This site on the chromosomal replication initiator DnaA C-terminal domain-containing protein from Filimonas mixes nonpolar helical surface with acidic and basic side chains and stretches of loop. An antibody must cover the nonpolar parts while compensating any charged or polar group that it takes out of water.

The target sequence is: MANMLKRERGTFPANPDFEMWLVENKGNFALSSVAAVVCEALRVDIKHLRARDKPQWITDARQIYCYMARNLTNASYNEIAMRICRMHPSVISAERNIKDKIAIQDEIIVEKVNIVYSYFRRVEYANA

The starting antibody Fv is: VH: DVKLVESGGGLVKLGGSLKLSCAASGFTFDDYSLSWVRQTPEKRLELVAVILPSINLAYYPDTVKGRFTISRDNAQNTLYLQMSSLKSEDTALYYCARFYPRPDEYDDYWGQGTTLTVSS VL: DVVMTQTPLSLPVSLGDQASISCRSSQSVPPNSPNNFLHWYLQKPGQSPKLLIYKISNRYSGVPDRFSGSGSGTDFTLKISRVEAEDLGVYFCSQDTQFVFTFGGGTKLEIK

Folding the sequences together gives this model.
């Protein structure tokens, strides 16, 4: 199998299975599902993601929502931003910030992303 | 005043089926994850299902996956647990619960429970 | 699969004594994880479990300050500085990781 993710020089992925899973699941999730899983996994309310002046743990959750939404849905930057009452440049910035922190293996962000990933692996669509 | 009230428990034969209900009030039902937790006769507590605010996403531990289905009716503020292929180890008191952990606060609400007994 | 091991299973005390209950997890509870929180519950006869301590050491609303929680990594302790009659019941520790809420087997606090 071809290498589906390019590694930057001198960096290692925090969880190689996670990076492969993102590629395999692009477009497989609805935006509302991504928001629900991220909020549940990181113990935040959706209303906290929409508020402006928030502590770091809410800011981390908002940025991780943006990152996961870009990687798992076909939603536009505008659609992702509207769900959290932001403009699309905020989503671009959040996506880059989380990607960069994963690349340098920022301990706090990697731990939170791994928690979100484990939640996505364990949920399933309910019948009925 | 959050209130959760379970119903539908009873006596069921091995391999049988039963549907539990949980009537919820005192909060915006659609906004919360809801859970079923059971307490065995040995008093062990086990999570058996979670449904996320999206009615299409759920979690099940391996012990019940494929046999239990959690669902919600947001119009009636009611949570359900459909159980099938019941085993003796499913005998328990089943609680409906709302867990909402936050870094600075943790508001847990539990119902009174409804008993399922699985007999030979 | 986080296994929570509580000791002791039964803890007889006299009123006014200090009580100490241990909980050990099969996996470390990282301090920065919002989902790897260790909690303590009290279940009195005929009642559902009630949250007592959340995130290792935070007392839930209305819980007296004679209750304290501590620990890190895999080893956690609940202490009651002066046991009162309303403290009797079964104590559970729990950990909520990855939808896998797991509970200890319980410790019955009872009068000698």
């Amino acid at each position: 199998m071809a290498n589906m993710l390019k590694r930057e020089r001198g960096t290692f992925p925090a969880n190689p299975d996670f990076e492969m899973w993102l590629v395999e699941n692009k477009g497989n999730f609805a935006l509302s599902s991504v928001a629900a899983v991220v909020c549940e996994a990181l113990r935040v309310d959706i209303k906290h993601l929409r508020a402006r002046d928030k502590p770091q743990w809410i800011t981390d959750a908002r940025q991780i929502y943006c990152y996961m939404a870009r990687n798992l849905t076909n939603a536009s930057y505008n659609e992702i931003a509207m769900r959290i009452c932001r403009m699309h440049p905020s989503v671009i910035s959040a996506e880059r910030n989380i990607k960069d922190k994963i690349a340098i293996q920022d301990e706090i962000i990697v731990e939170k992303v791994n928690i979100v990933y484990s939640y996505f692996r364990r949920v399933e669509y309910a019948n009925a | 005043d959050v209130k959760l009230v379970e119903s539908g428990g009873g006596l069921v034969k091995l391999g049988g089926s039963l549907k539990l209900s949980c009537a919820a009030s005192g909060f915006t039902f659609d906004d919360y994850s809801l859970s079923w937790v059971r307490q065995t006769p040995e008093k062990r507590l086990e999570l058996v299902a979670v449904i996320l605010p999206s009615i299409n996403l759920a979690y099940y531990p391996d012990t019940v996956k494929g046999r239990f289905t959690i669902s919600r009716d947001n119009a009636q503020n009611t949570l359900y647990l459909q159980m099938s292929s019941l085993k003796s180890e499913d005998t328990a008191l089943y609680y409906c619960a709302r867990f909402y952990p936050r870094p600075d606060e943790y508001d847990d609400y539990w119902g009174q429970g409804t008993t399922l007994t699985v007999s030979s | 699969d986080v296994v929570m091991t509580q000791t002791p299973l039964s803890l007889p005390v006299s009123l006014g004594d200090q009580a100490s209950i241990s909980c050990r997890s099969s996996q470390s509870v990282p301090p920065n994880s919002p989902n790897n929180f260790l909690h303590w519950y009290l279940q009195k006869p005929g009642q559902s479990p009630k949250l007592l301590i959340y995130k290792i050491s935070n007392r839930y609303s209305g819980v007296p300050d004679r209750f304290s929680g501590s620990g890190s990594g895999t080893d956690f302790t609940l202490k009651i500085s002066r046991v009162e009659a309303e403290d009797l019941g079964v104590y559970f520790c729990s950990q909520d990781t990855q939808f896998v809420f797991t509970f200890g087997g319980g410790t019955k606090l009872e009068i000698k």

All structures here are computed, and the effect of each change is inferred from how a predictive model rates the interface, without measurement. Numbering is sequential along each chain. Antibody residues are marked heavy or light, and unmarked residues belong to the target. Each design alters the parent, the best sequence up to that point, which is initially the starting Fv.

## Design 1: light Phe99

Light phenylalanine 99, which lies in CDR-L3 against Glu40, Tyr119 and Val123, is changed to arginine. The change is predicted to be tolerated, with no gain, and the parent stays. Arginine forms a salt bridge with Glu40, hydrogen-bonds to its backbone and touches Ala41 and Tyr119. It also approaches the like charge of Arg43, which may cancel the benefit.

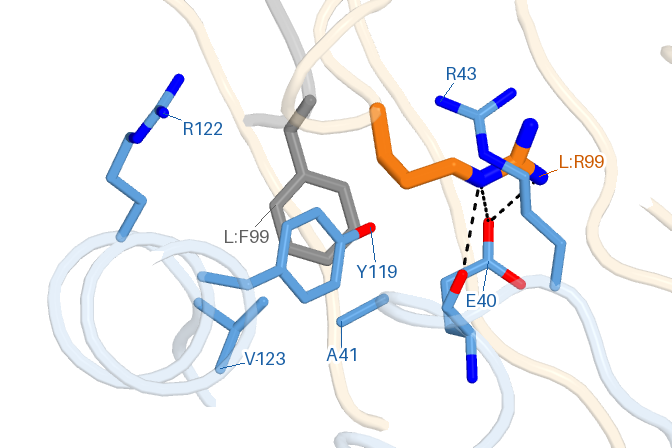
Light phenylalanine 99 (gray) to arginine (orange), with target residues in blue, including Glu40, Arg43 and Tyr119. The close-ups each come from a single predicted structure, whose polar contacts are dashed; the description keeps to bonds found in a majority of the models.

## Design 2: light Asp96

In the same loop, changing light aspartate 96 to phenylalanine removes a salt bridge with Arg43. The predicted effect is neutral, and the change is set aside. The ring rests against Arg43, so contact with an aromatic face may substitute for the charge pair.

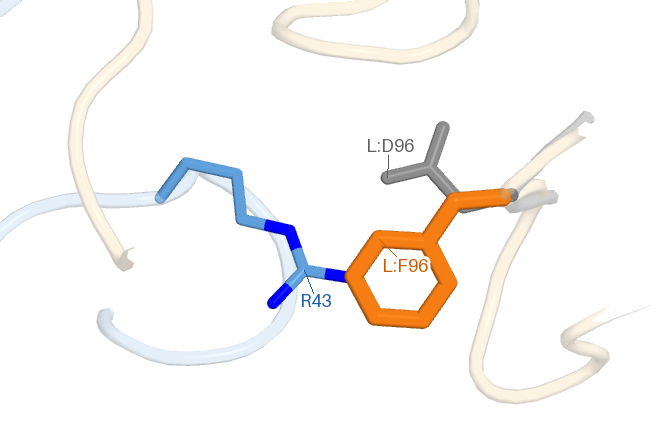
Light aspartate 96 to phenylalanine, beside Arg43.

## Design 3: light Asn35

Light asparagine 35, a CDR-L1 residue hydrogen-bonded to the Ala41 backbone, is changed to methionine. The modelled interaction is about as strong as before, and asparagine is retained. Methionine lies along Ala41, Leu42 and Arg43, apparently trading a polar bond for nonpolar contact of similar worth.

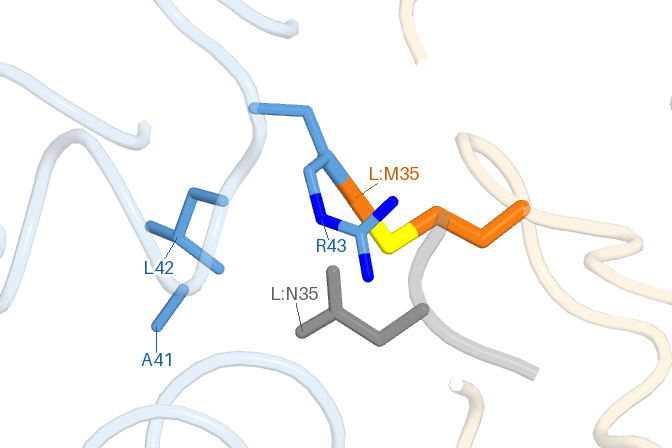
Light asparagine 35 to methionine near Ala41, Leu42 and Arg43, with the old binder overlaid on the new pose.

## Design 4: heavy Asn56

In CDR-H2, heavy asparagine 56 touches Tyr125 and bonds backbone to backbone with Ala126. Changing it to threonine leaves the design about as likely to bind, by the model, so the parent stands. Both contacts survive, and an added hydrogen bond to target Ser33 brings no evident reward. The main chain may matter most here.

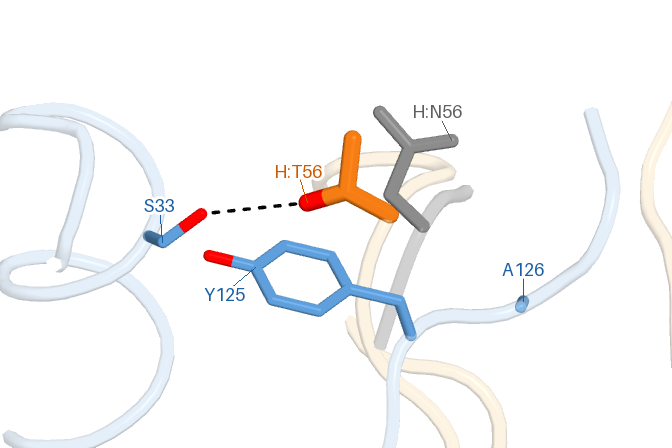
Heavy asparagine 56 to threonine, with target Ser33, Tyr125 and Ala126.

## Design 5: heavy Ala58

Heavy alanine 58, whose backbone hydrogen-bonds to that of Glu124, is changed to aspartate. This is predicted to be severely damaging and is discarded. The model cannot place the antibody reliably, so there are no new contacts to interpret. A carboxylate beside Glu124 could be repelled, or could disturb the backbone pairing.

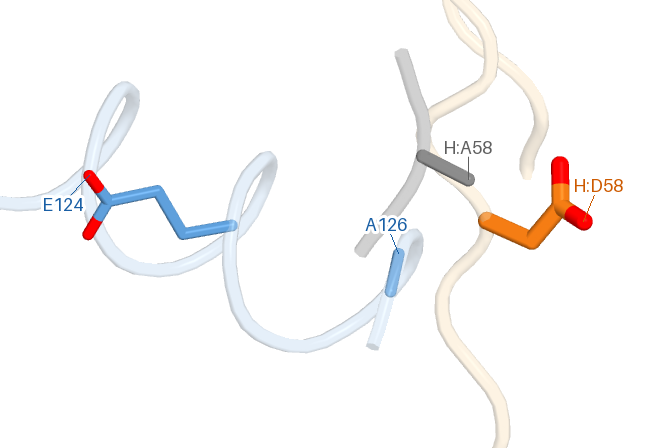
Heavy alanine 58 to aspartate, shown with Glu124 and Ala126.

## Design 6: light Phe99

Changing light phenylalanine 99 to asparagine takes the ring away from Glu40, Tyr119 and Val123. The modelled interaction gets weaker, and phenylalanine stays. Asparagine hydrogen-bonds to Arg43 and the Glu40 backbone and touches Ala41 and Tyr119. Since arginine is tolerated, polarity alone is an unlikely cause; the short amide may offer neither enough surface nor a compensating salt bridge.

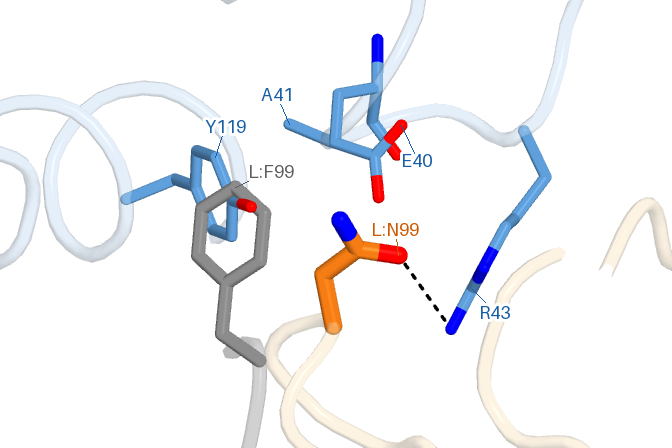
Light asparagine replacing phenylalanine 99 near Glu40, Ala41, Arg43 and Tyr119, with the old binder overlaid on the new pose.

## Design 7: heavy Leu52

Heavy leucine 52 of CDR-H2, seated against Ala36, Val37, Glu40 and Val123, is changed to phenylalanine. The predicted effect is negative, and the parent is kept. The ring loses Ala36 while holding the other contacts, which suggests that a broad, flat group fits this patch less well than a branched one.

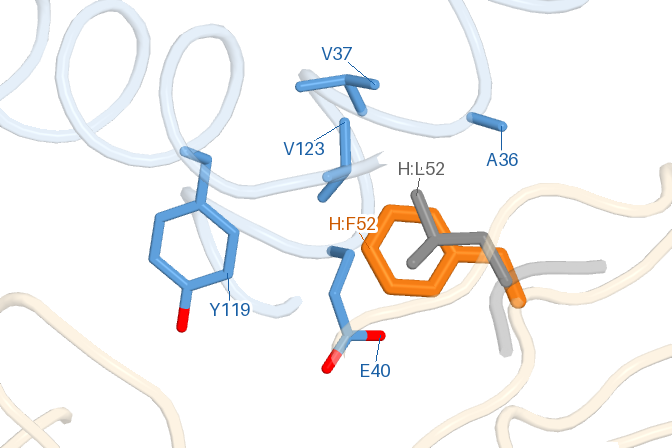
Heavy leucine 52 to phenylalanine, facing Ala36, Val37, Glu40 and Val123.

## Design 8: light Gln98

Light glutamine 98 in CDR-L3 touches and hydrogen-bonds to Arg122, and is changed to proline. This is predicted to boost binding, and the design becomes the parent. Proline sits against Ala41 and Arg43 instead. Elsewhere, heavy Leu52 reaches Tyr119, heavy Pro53 meets Glu40 and heavy Pro101 gains a backbone hydrogen bond to Arg43, while light Phe99 leaves Tyr119 and Val123. Proline restricts the backbone and may favor a loop shape that reseats both chains.

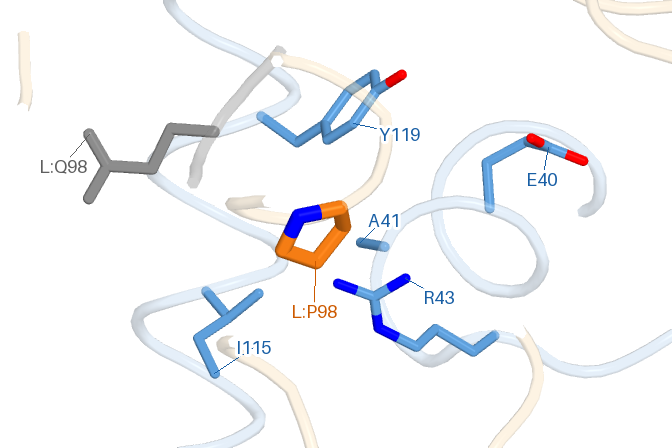
Light glutamine 98 to proline near Ala41, Arg43 and Tyr119, with the old binder overlaid on the new pose.

## Design 9: light Phe37

Light phenylalanine 37 of CDR-L1, which rests on Arg43 in this parent, is changed to leucine. The design is less likely to bind, by the model, and is dropped. Leucine only grazes Arg43, and heavy Pro101 and heavy Arg102 lose their hold on it too. The ring probably helps to position the arginine, perhaps through a cation–π interaction that leucine cannot make.

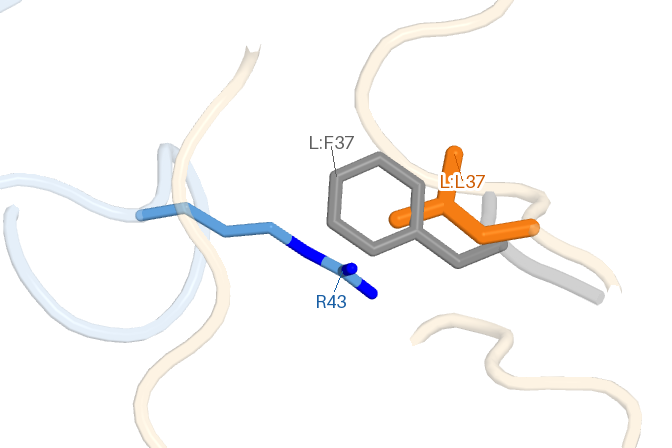
Light phenylalanine 37 to leucine, beside Arg43.

## Design 10: light Val100

Light valine 100 in CDR-L3 makes only marginal contact with Arg122. Changing it to isoleucine is predicted to be advantageous, and the change is carried forward. Isoleucine settles against both Tyr119 and Arg122, so its extra carbon plausibly fills a small gap.

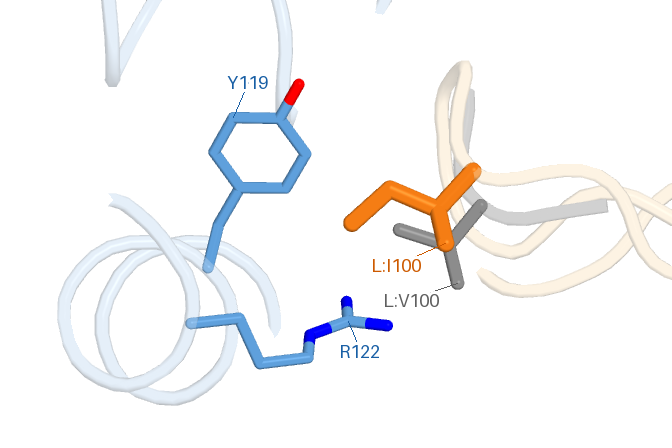
Light valine 100 to isoleucine, with Tyr119 and Arg122.

## Design 11: heavy Pro101

In CDR-H3, heavy proline 101 hydrogen-bonds to Arg43 through its backbone and is changed to serine. Predicted binding is essentially unchanged, so proline remains. Serine also bonds to Arg43, and heavy Arg102 gains a salt bridge with Asp45 as light Thr97 loses its bond to Arg122. These exchanges may balance.

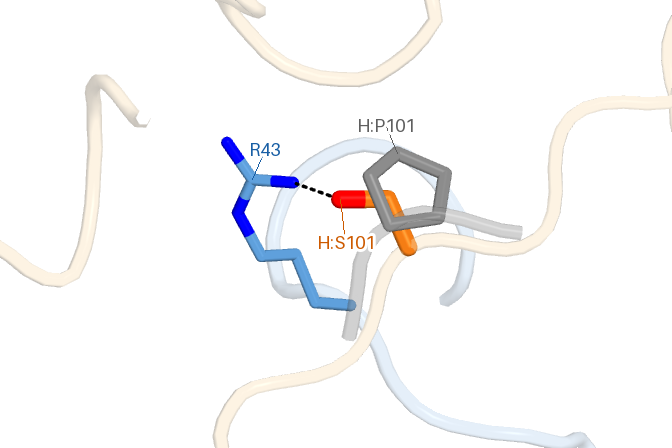
Heavy proline 101 to serine, next to Arg43.

## Design 12: heavy Leu52

Heavy leucine 52, now touching Ala36, Val37, Glu40 and Tyr119, is changed to glycine. This is predicted to diminish binding and is not adopted. Glycine makes no lasting contact, and heavy Leu57 shifts from target Ser33 to Ala36 and Val37, evidently without making up the loss. Together with the phenylalanine result, this points to a need for a medium-sized nonpolar group.

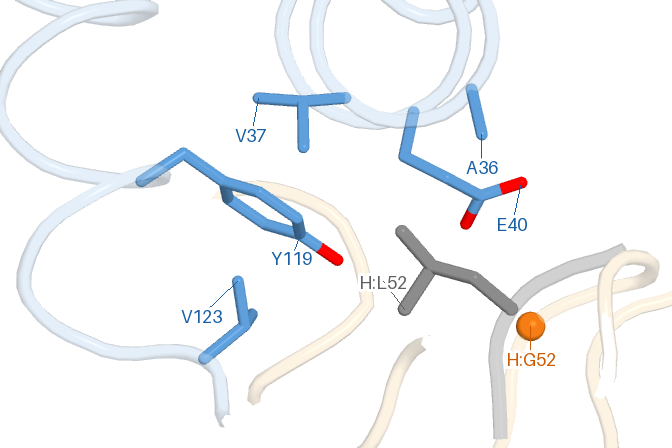
Heavy leucine 52 to glycine, with Ala36, Val37, Glu40 and Tyr119.

## Design 13: heavy Ile55

Heavy isoleucine 55, a CDR-H2 residue with no persistent target contact, is changed to threonine. The modelled interaction gets stronger, making this the new parent. Threonine touches and hydrogen-bonds to target Ser33. Heavy Ser54 gains a backbone bond to Ser32, heavy Pro53 reaches Ala36 and heavy Leu57 reaches Glu124, although heavy Leu52 leaves Glu40 and Tyr119. The hydroxyl appears to anchor the loop against this polar part of the helix.

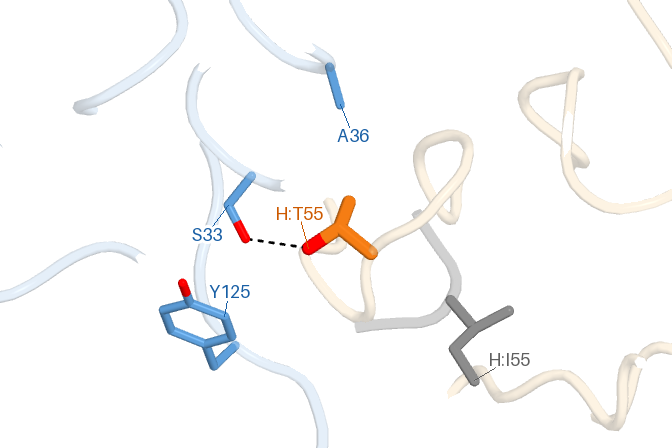
Heavy isoleucine 55 to threonine, near target Ser33, Ala36 and Tyr125.

## Design 14: light Thr97

Light threonine 97, hydrogen-bonded to Arg122 from CDR-L3, is changed to glutamine. The change is predicted to be tolerated but no better, and threonine is kept. Glutamine touches Tyr119 and makes a backbone hydrogen bond to it, seemingly an even exchange of partners.

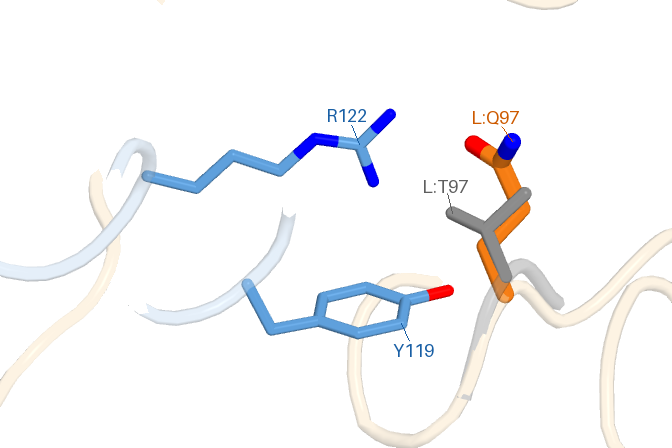
Light threonine 97 to glutamine, with Tyr119 and Arg122.

## Design 15: heavy Tyr100

Changing heavy tyrosine 100 to glutamate removes a CDR-H3 hydrogen bond to Asp45. The predicted effect is negligible, and the parent stands. Glutamate finds no stable partner, and heavy Arg102 loses its salt bridge with Glu40, while heavy Leu52 regains Glu40 and Tyr119. The contacts do not clearly explain the tolerance, but the Asp45 bond seems dispensable.

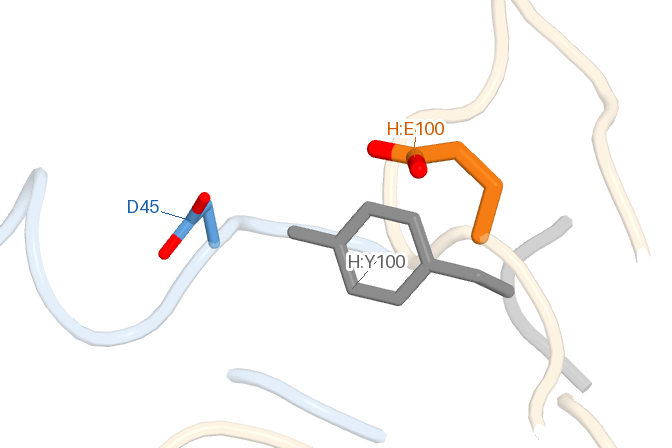
Heavy tyrosine 100 to glutamate, shown with Asp45.

## Design 16: light Ile100

Light isoleucine 100, lying against Tyr119 and Arg122, is changed to tryptophan. By the model, this design is less likely to bind, so isoleucine stays. Tryptophan keeps only Arg122, and across the interface heavy Pro53 and heavy Ser54 lose their contacts with the helix. If valine underfills this space, the indole probably overfills it and shifts the antibody.

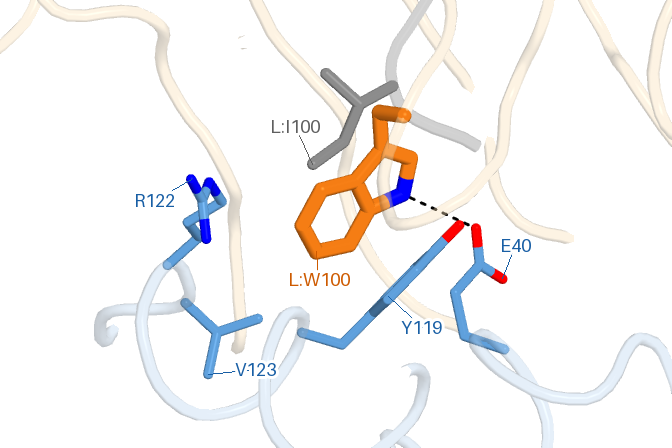
Light isoleucine 100 to tryptophan, with Glu40, Tyr119, Arg122 and Val123.

## The resulting interface

The best overall is design 13, which combines light glutamine 98 to proline, light valine 100 to isoleucine and heavy isoleucine 55 to threonine. Its interface is modelled with confidence, and it is predicted to be far more likely to bind than the starting Fv.

Its sequence is: VH: DVKLVESGGGLVKLGGSLKLSCAASGFTFDDYSLSWVRQTPEKRLELVAVILPSTNLAYYPDTVKGRFTISRDNAQNTLYLQMSSLKSEDTALYYCARFYPRPDEYDDYWGQGTTLTVSS VL: DVVMTQTPLSLPVSLGDQASISCRSSQSVPPNSPNNFLHWYLQKPGQSPKLLIYKISNRYSGVPDRFSGSGSGTDFTLKISRVEAEDLGVYFCSQDTPFIFTFGGGTKLEIK

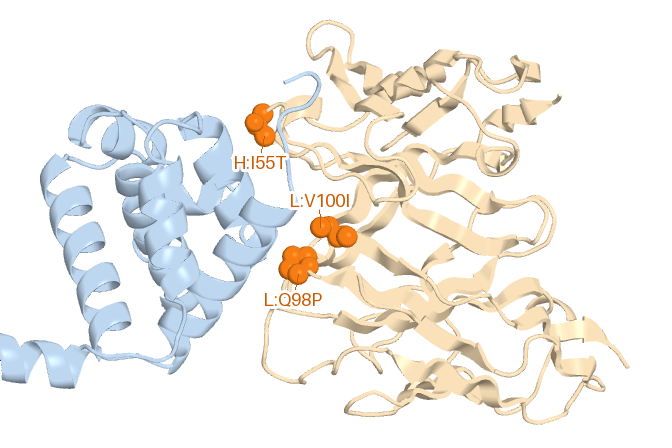
The whole final complex, with the target in pale blue, the antibody in pale orange and the side chains that differ from the start as orange spheres.

The predictions favor a binder that grips the helix carrying Ser32 to Ala41, surrounds Arg43 and pairs its backbone with Glu124 and Ala126. In CDR-H2, that means a small hydroxyl-bearing residue at heavy 55 for target Ser33, leucine at heavy 52 over Ala36 and Val37, and alanine rather than aspartate at heavy 58. In the light chain, they favor an aromatic ring at 37 against Arg43, proline at 98 beside Ala41, a large side chain at 99 near Glu40 and isoleucine at 100 against Tyr119 and Arg122.

Light 35, 96 and 97 and heavy 56, 100 and 101 each accept the alternative tried, and an added hydrogen bond or salt bridge does not by itself ensure a predicted gain. The choices to avoid, by the model, are an acid at heavy 58 above all, followed by glycine or a bulky ring at heavy 52, loss of the ring at light 37, a short amide at light 99 and an oversized side chain at light 100.